Mutational analysis of a minibinder against NanR

The target is the transcriptional regulator NanR from Eubacteriales, possibly a single domain of it.

Target sequence: MLQLNKVSMRTQVYEIIKQKILSQEYDWGDQIRILPLCKELGVSNTPVREALSLLEMEGLVTSSLNSRVKVVEMTESLNNEMNQIFLVLISGSYQLCVVKNITSKLRIMLEKALEKQQKSLDKDIATSIHAALAFDRCFVDVIGNEKLSRAFEEQYTLLFLLARYNYQKAALNREDNIKEHVQILDAIRACEHELVHQLLIQHFDKHVD

Starting minibinder sequence: SSRRLRRELIRALRRMIRLLQNILRRLQSRGSSSSGSGSSSSSSSASSASRRRILAIARRLLRALRELLAEAEEEEEQ

Co-folded model of the target and the binder:
């Protein structure tokens, strides 16, 4: 077993497990069994254990009794906390757009992203979530600041799982998400910046009693 | 003018930093003081790992905002 191959295998196994979580092949609280996974992927247990350690550091899996590894299960508290951080990033980025006088560029980007999101309704839920997040990403990317774009990227996997969690609770509907994005875009077109902030606050409040 | 625009940028960055600091305080308080406010021990373990990731994201965003603020404040003084 070469060191180069070991590092490459770890990265490949990491991405495979991550995609299984994102696609719901592994669902909330599912146990990830190391030996079957080794057989499926044709690798030893070392790169699998290393990949699982990386996923645990990201909060996507947890280790429990008898070293069992399970997919994380979102809670309402963590859902709310992540939405608040995302709200700061998106709403703050909008404030920067207003101050920098680039809201027209943002509007054009959002119009294209919204059209793509509307077309995603004929696709699976994962495609729709990616399209919805691409709309939100426009607020950050238009600024052209790499540190802010990285902050969005670092949240992306959790934001995807958050959206899926909210769909499973029936707190999120793809058509309602589009309606909220339309309302936000209309407020931006009208230069009603305080309304944009209020709509963004409402948009990221996905709590269901 | 460019001076007015810079002052507005500084105010926006300070607002974002304050909001994020409030979030960080709540996340740190829940991790240290409250235990199982909702459910069983298994939810406590999952909550800890996810909380650590969320804290890391929040701290990195806070550093990025503080760097932007420092740059804007330095430019105003020049």

All structures and binding effects described here come from computation rather than experiment.

The first mutant, L19->V, is predicted to be neutral. In the binder's first helix, L19 only grazes target V88, whereas the shorter, branched valine packs against it. Binder contacts elsewhere are both gained and lost, with no apparent net advantage. The starting design remains the incumbent, the best design so far and the basis for the next mutant.

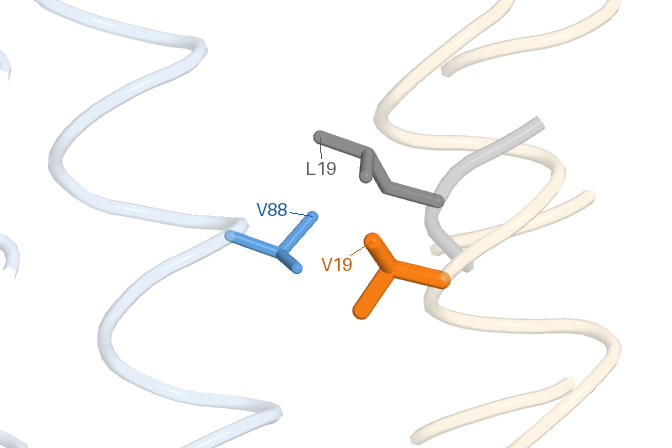
L19->V beside target V88, with the old side chain in gray, the new one in orange and the target in blue. These views use one predicted model apiece and draw its polar contacts as dashes; the description keeps to bonds found in a majority of the models.

Combining L5->F, L27->M and I54->E lowers predicted affinity. In the incumbent, L5 and L27 of the first helix rest on target V99 and E81, respectively, while I54 of the second helix lies against target L78 and M82. The mutant cannot be placed reliably on the target, so its contacts are unknown. A carboxylate facing two hydrophobic side chains is a plausible liability, although the other mutations may contribute.

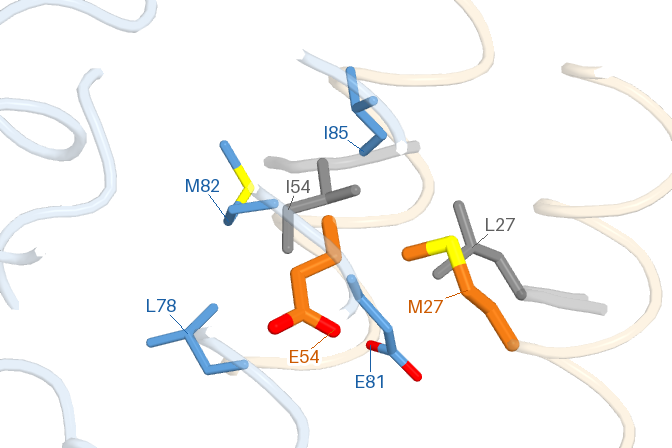
I54->E and L27->M, shown with target L78, E81, M82 and I85.

The pair E8->H and E67->F also ranks worse. Binder E8 originally packs against target V99, and E67, in the second helix, forms a salt bridge with target K147. No dependable binding mode emerges for the mutant. Phenylalanine cannot preserve the charge pair, which may explain the decline, but its effect is not separated from that of the histidine.

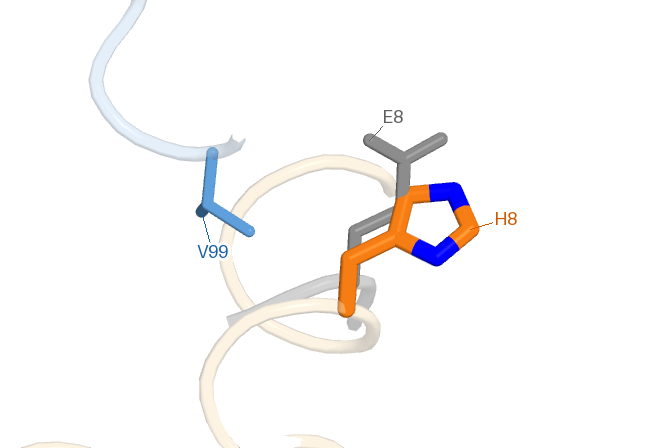
E8->H in close-up with target V99.

For E67->D, the predicted effect is neutral. Aspartate is one methylene shorter than glutamate and gives up the packing against target K147, yet it retains the salt bridge. Charge therefore seems to matter more here than length. The incumbent keeps E67.

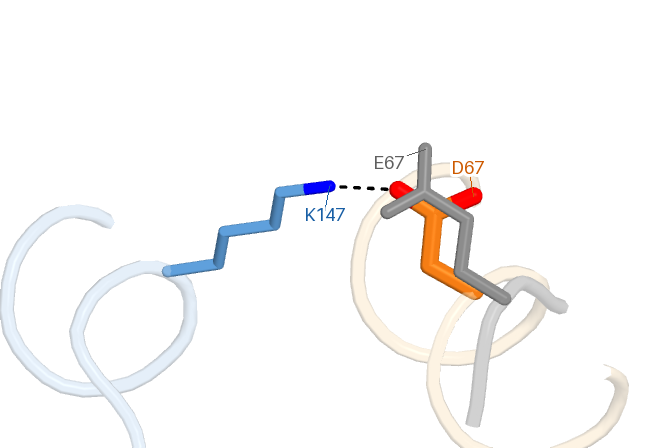
E67->D with target K147.

The mutant carrying E8->W, R15->T and I23->H is predicted to be deleterious. All three sites lie in the first helix: E8 contacts target V99, R15 brushes target Q95, and I23 packs against target Q84 and I85. The mutant's position on the target is uncertain. The bulk of tryptophan or the polarity of histidine beside target I85 could be responsible, but no single mutation can be blamed.

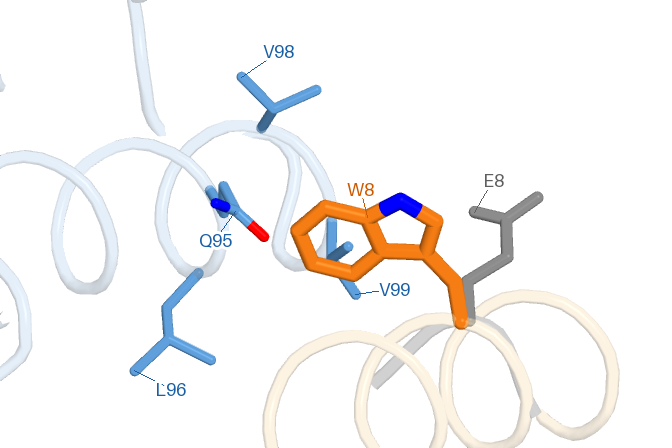
E8->W with target Q95, L96, V98 and V99, with the mutant laid onto the earlier design's pose.

With E67->K, predicted affinity is lower. The acidic partner of target K147 becomes a second positive charge, and the model no longer settles on a convincing complex. Repulsion in place of attraction is the likely cause. This reading agrees with the tolerance of aspartate and the poorer ranking of the phenylalanine-containing mutant, and suggests that binder position 67 should be acidic.

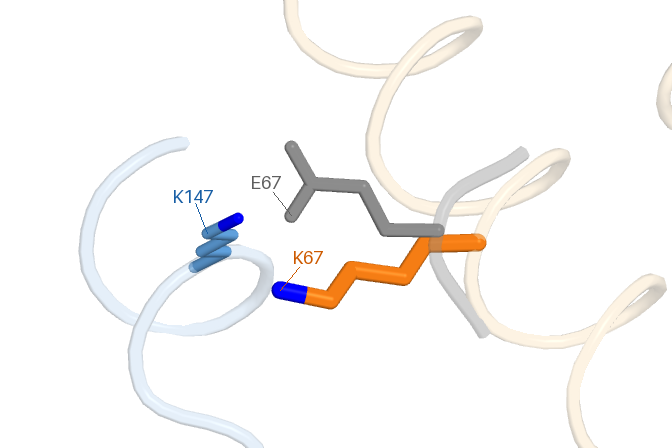
E67->K with target K147.

Together, A12->N and S50->L have a large positive predicted effect. In the first helix, A12 hardly reaches target Q95, while asparagine packs against it. In the second, S50 contacts only target L78, whereas leucine spans target V72, M74, L78 and L158. Covering this hydrophobic patch with a larger nonpolar side chain is an attractive explanation, although the asparagine may share the credit. Binder M16, I23 and A46 also gain contacts, while E8, L13 and L68 lose some. Both mutations pass into the new incumbent.

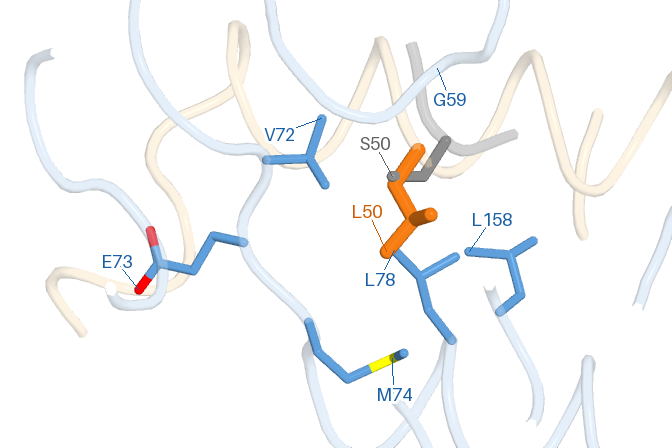
S50->L with target G59, V72, E73, M74, L78 and L158.

The combination of I23->D, L50->A and L61->T ranks far worse. Each mutation removes a large hydrophobic side chain from the interface: I23 lies against target E81, Q84 and I85, L50 covers the patch around target L78, and L61 in the second helix meets target V88 and L89. No reliable complex is obtained. Alanine and threonine probably leave nonpolar surface uncovered, and aspartate may be repelled by target E81, but their individual costs are unresolved.

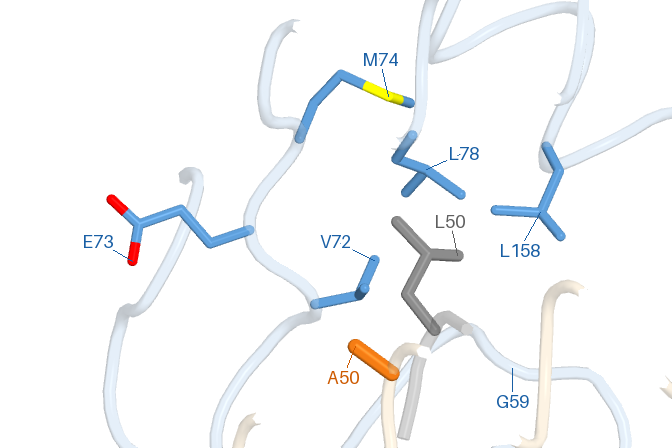
L50->A with target G59, V72, E73, M74, L78 and L158.

S45->P leaves predicted affinity essentially unchanged. Serine and proline alike make only marginal contact with target T62. Proline usually disrupts the middle of a helix, so its tolerance may reflect this site's location near the start of the second helix. The mutation is not retained.

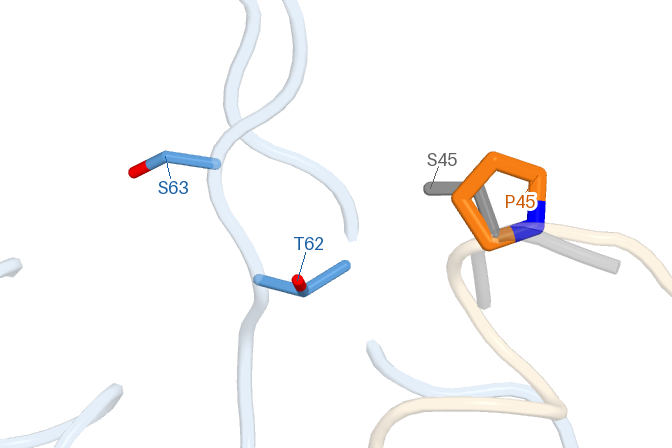
S45->P with target T62 and S63.

The single mutation R53->H is predicted to be beneficial. From the second helix, arginine hydrogen-bonds to the backbone of target E58 and E154 and packs against target G59 and L158. Histidine keeps only the E58 bond and the G59 contact. Meanwhile, binder I54 gains contact with target L158, and binder M16 loses contact with target S91. The compact ring may let neighbouring side chains fit more closely, though the contacts alone do not clearly account for the gain. This mutant becomes the incumbent.

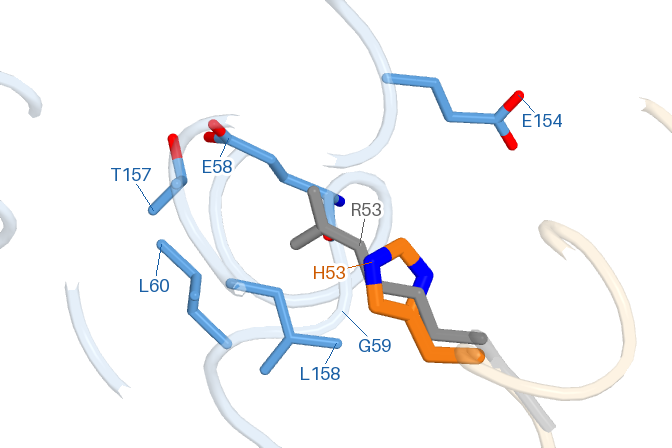
R53->H with target E58, G59, L60, E154, T157 and L158.

When R6->Q is paired with I54->L, the predicted effect is negative. R6, early in the first helix, has no persistent target contact, and glutamine only skims target V99. At position 54, leucine keeps the contact with target M82 and gains I85, but loses the L78 and L158 contacts made by isoleucine. Binder A46 and R51 also lose contacts, while L5, L9 and L13 gain some. The shape of isoleucine may suit the patch around target L78 better, an inference consistent with the earlier glutamate mutant, although neither tests position 54 alone. The incumbent stands.

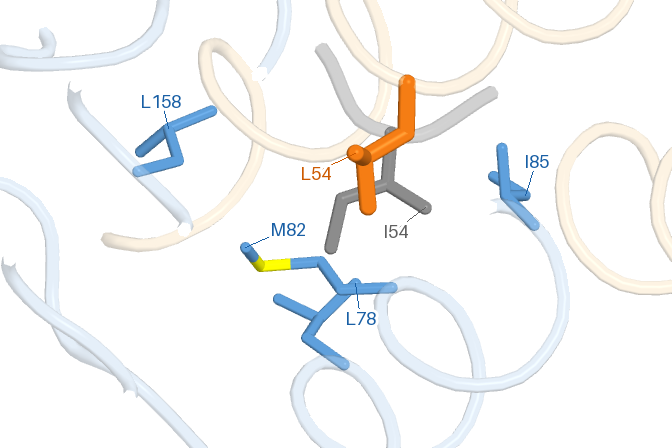
I54->L with target L78, M82, I85 and L158.

Predicted affinity is much higher with L9->A, N22->R and A49->S. In the first helix, L9 packs against target Q95, L96 and V99, whereas alanine sits against Q95 and V98. Position 22 has no lasting target contact before or after. In the second helix, A49 rests on target T62, while serine only grazes target E56.

The surrounding changes may be more informative. Binder L5 now meets target H193, R6 meets target V99, and N12 hydrogen-bonds to target E194, although R26 and A46 give up contacts. A smaller residue at position 9 may allow the first helix to seat differently, but the gain belongs to the three mutations as a group. All are carried into the new incumbent.

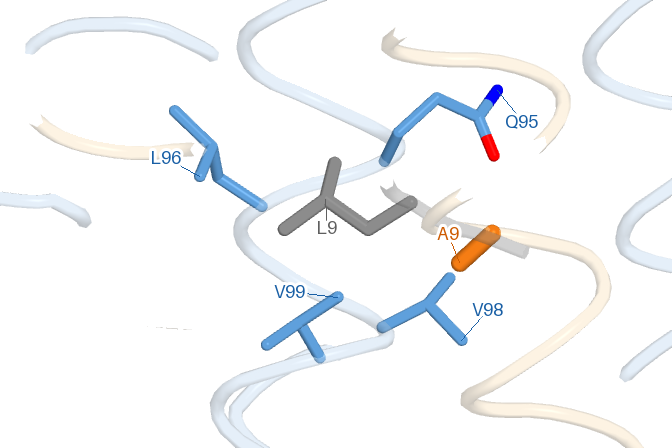
L9->A with target Q95, L96, V98 and V99.

S45->T is predicted to be neutral. Serine has no consistent target contact in the incumbent, while threonine lightly touches target T62 and S63, and binder S49 gains a hydrogen bond to target E56. These peripheral interactions may be too exposed to solvent to add much, and serine is kept.

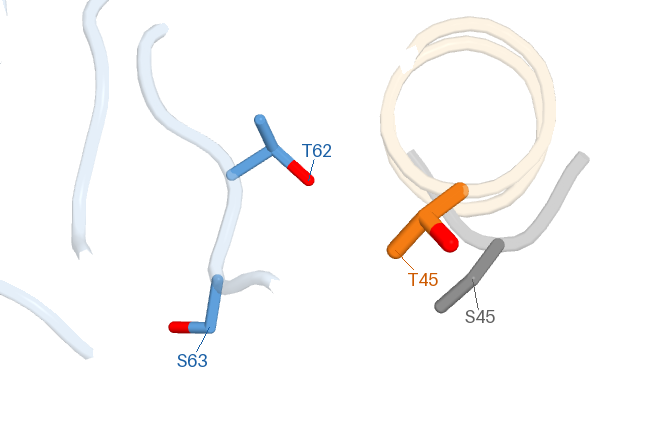
S45->T with target T62 and S63.

The neighbouring mutation A46->G ranks about level with the incumbent and is not adopted. Both residues make only glancing contact with target T62, so removing the methyl group apparently costs little.

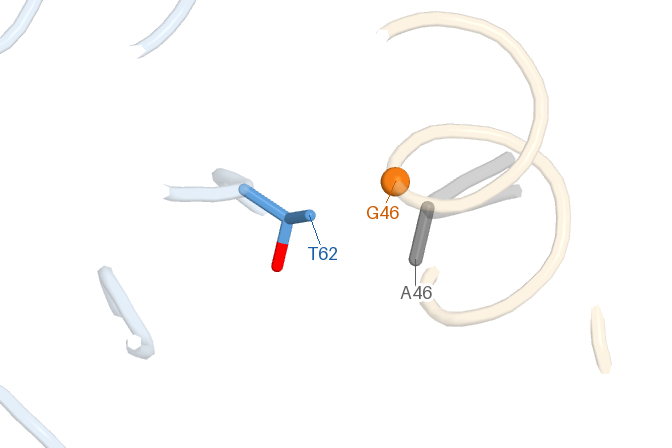
A46->G with target T62.

For S42->D, S45->T and R63->D together, the predicted effect is again neutral. Binder positions 42 and 63 in the second helix make no sustained target contact in either form, and T45 merely brushes target S63. The added negative charge is probably tolerated because it lies outside the interface. The incumbent is unchanged.

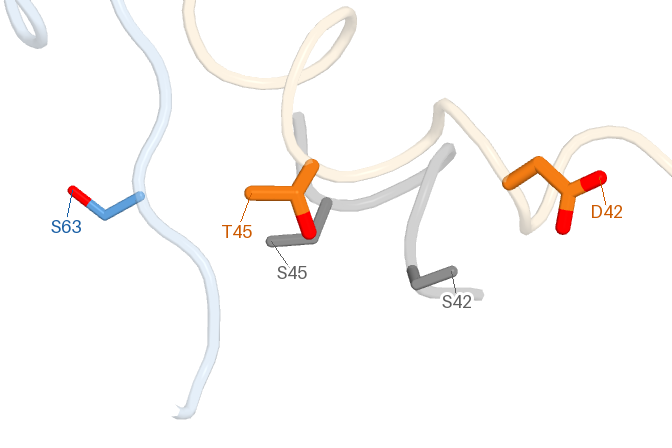
S45->T and S42->D, shown with target S63.

The best design overall thus carries L9->A, A12->N, N22->R, A49->S, S50->L and R53->H. It ranks far better than the starting design, and its interface is predicted with confidence.

Final minibinder sequence: SSRRLRREAIRNLRRMIRLLQRILRRLQSRGSSSSGSGSSSSSSSASSSLRRHILAIARRLLRALRELLAEAEEEEEQ

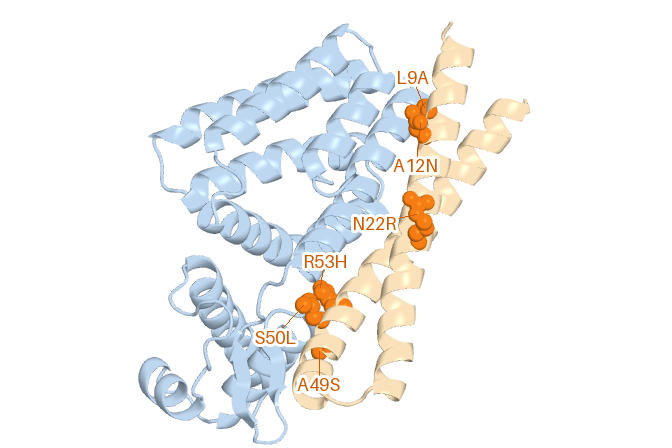
The whole final complex, with the target in pale blue, the binder in pale orange and side chains that differ from the start as orange spheres.

Against NanR, the predictions favor two helices presenting a continuous hydrophobic face. On the second helix, this means leucine at 50 against target V72, L78 and L158, isoleucine at 54 against target L78 and M82, and leucine at 61 against target V88 and L89. On the first, it includes I23 against target Q84 and I85, with a small residue at 9 and asparagine at 12 near target Q95 and E194. These preferences rest on combined mutations. Binder L13, M16, L20 and L68 extend the modelled face along target V88 to L96, but were not varied.

Single mutations give firmer support for histidine over arginine at binder position 53, beside the backbone of target E58, and for an acidic residue at 67, opposite target K147. The untested salt bridges from binder R30 to target E81 and binder R60 to target E154 also persist in the final model. Binder position 19 accepts leucine or valine, and 42, 45, 46 and 63 tolerate the changes tried without predicted gain. The predictions argue against a positive charge facing target K147, and against shrinking the central hydrophobic side chains or replacing them with polar or charged ones.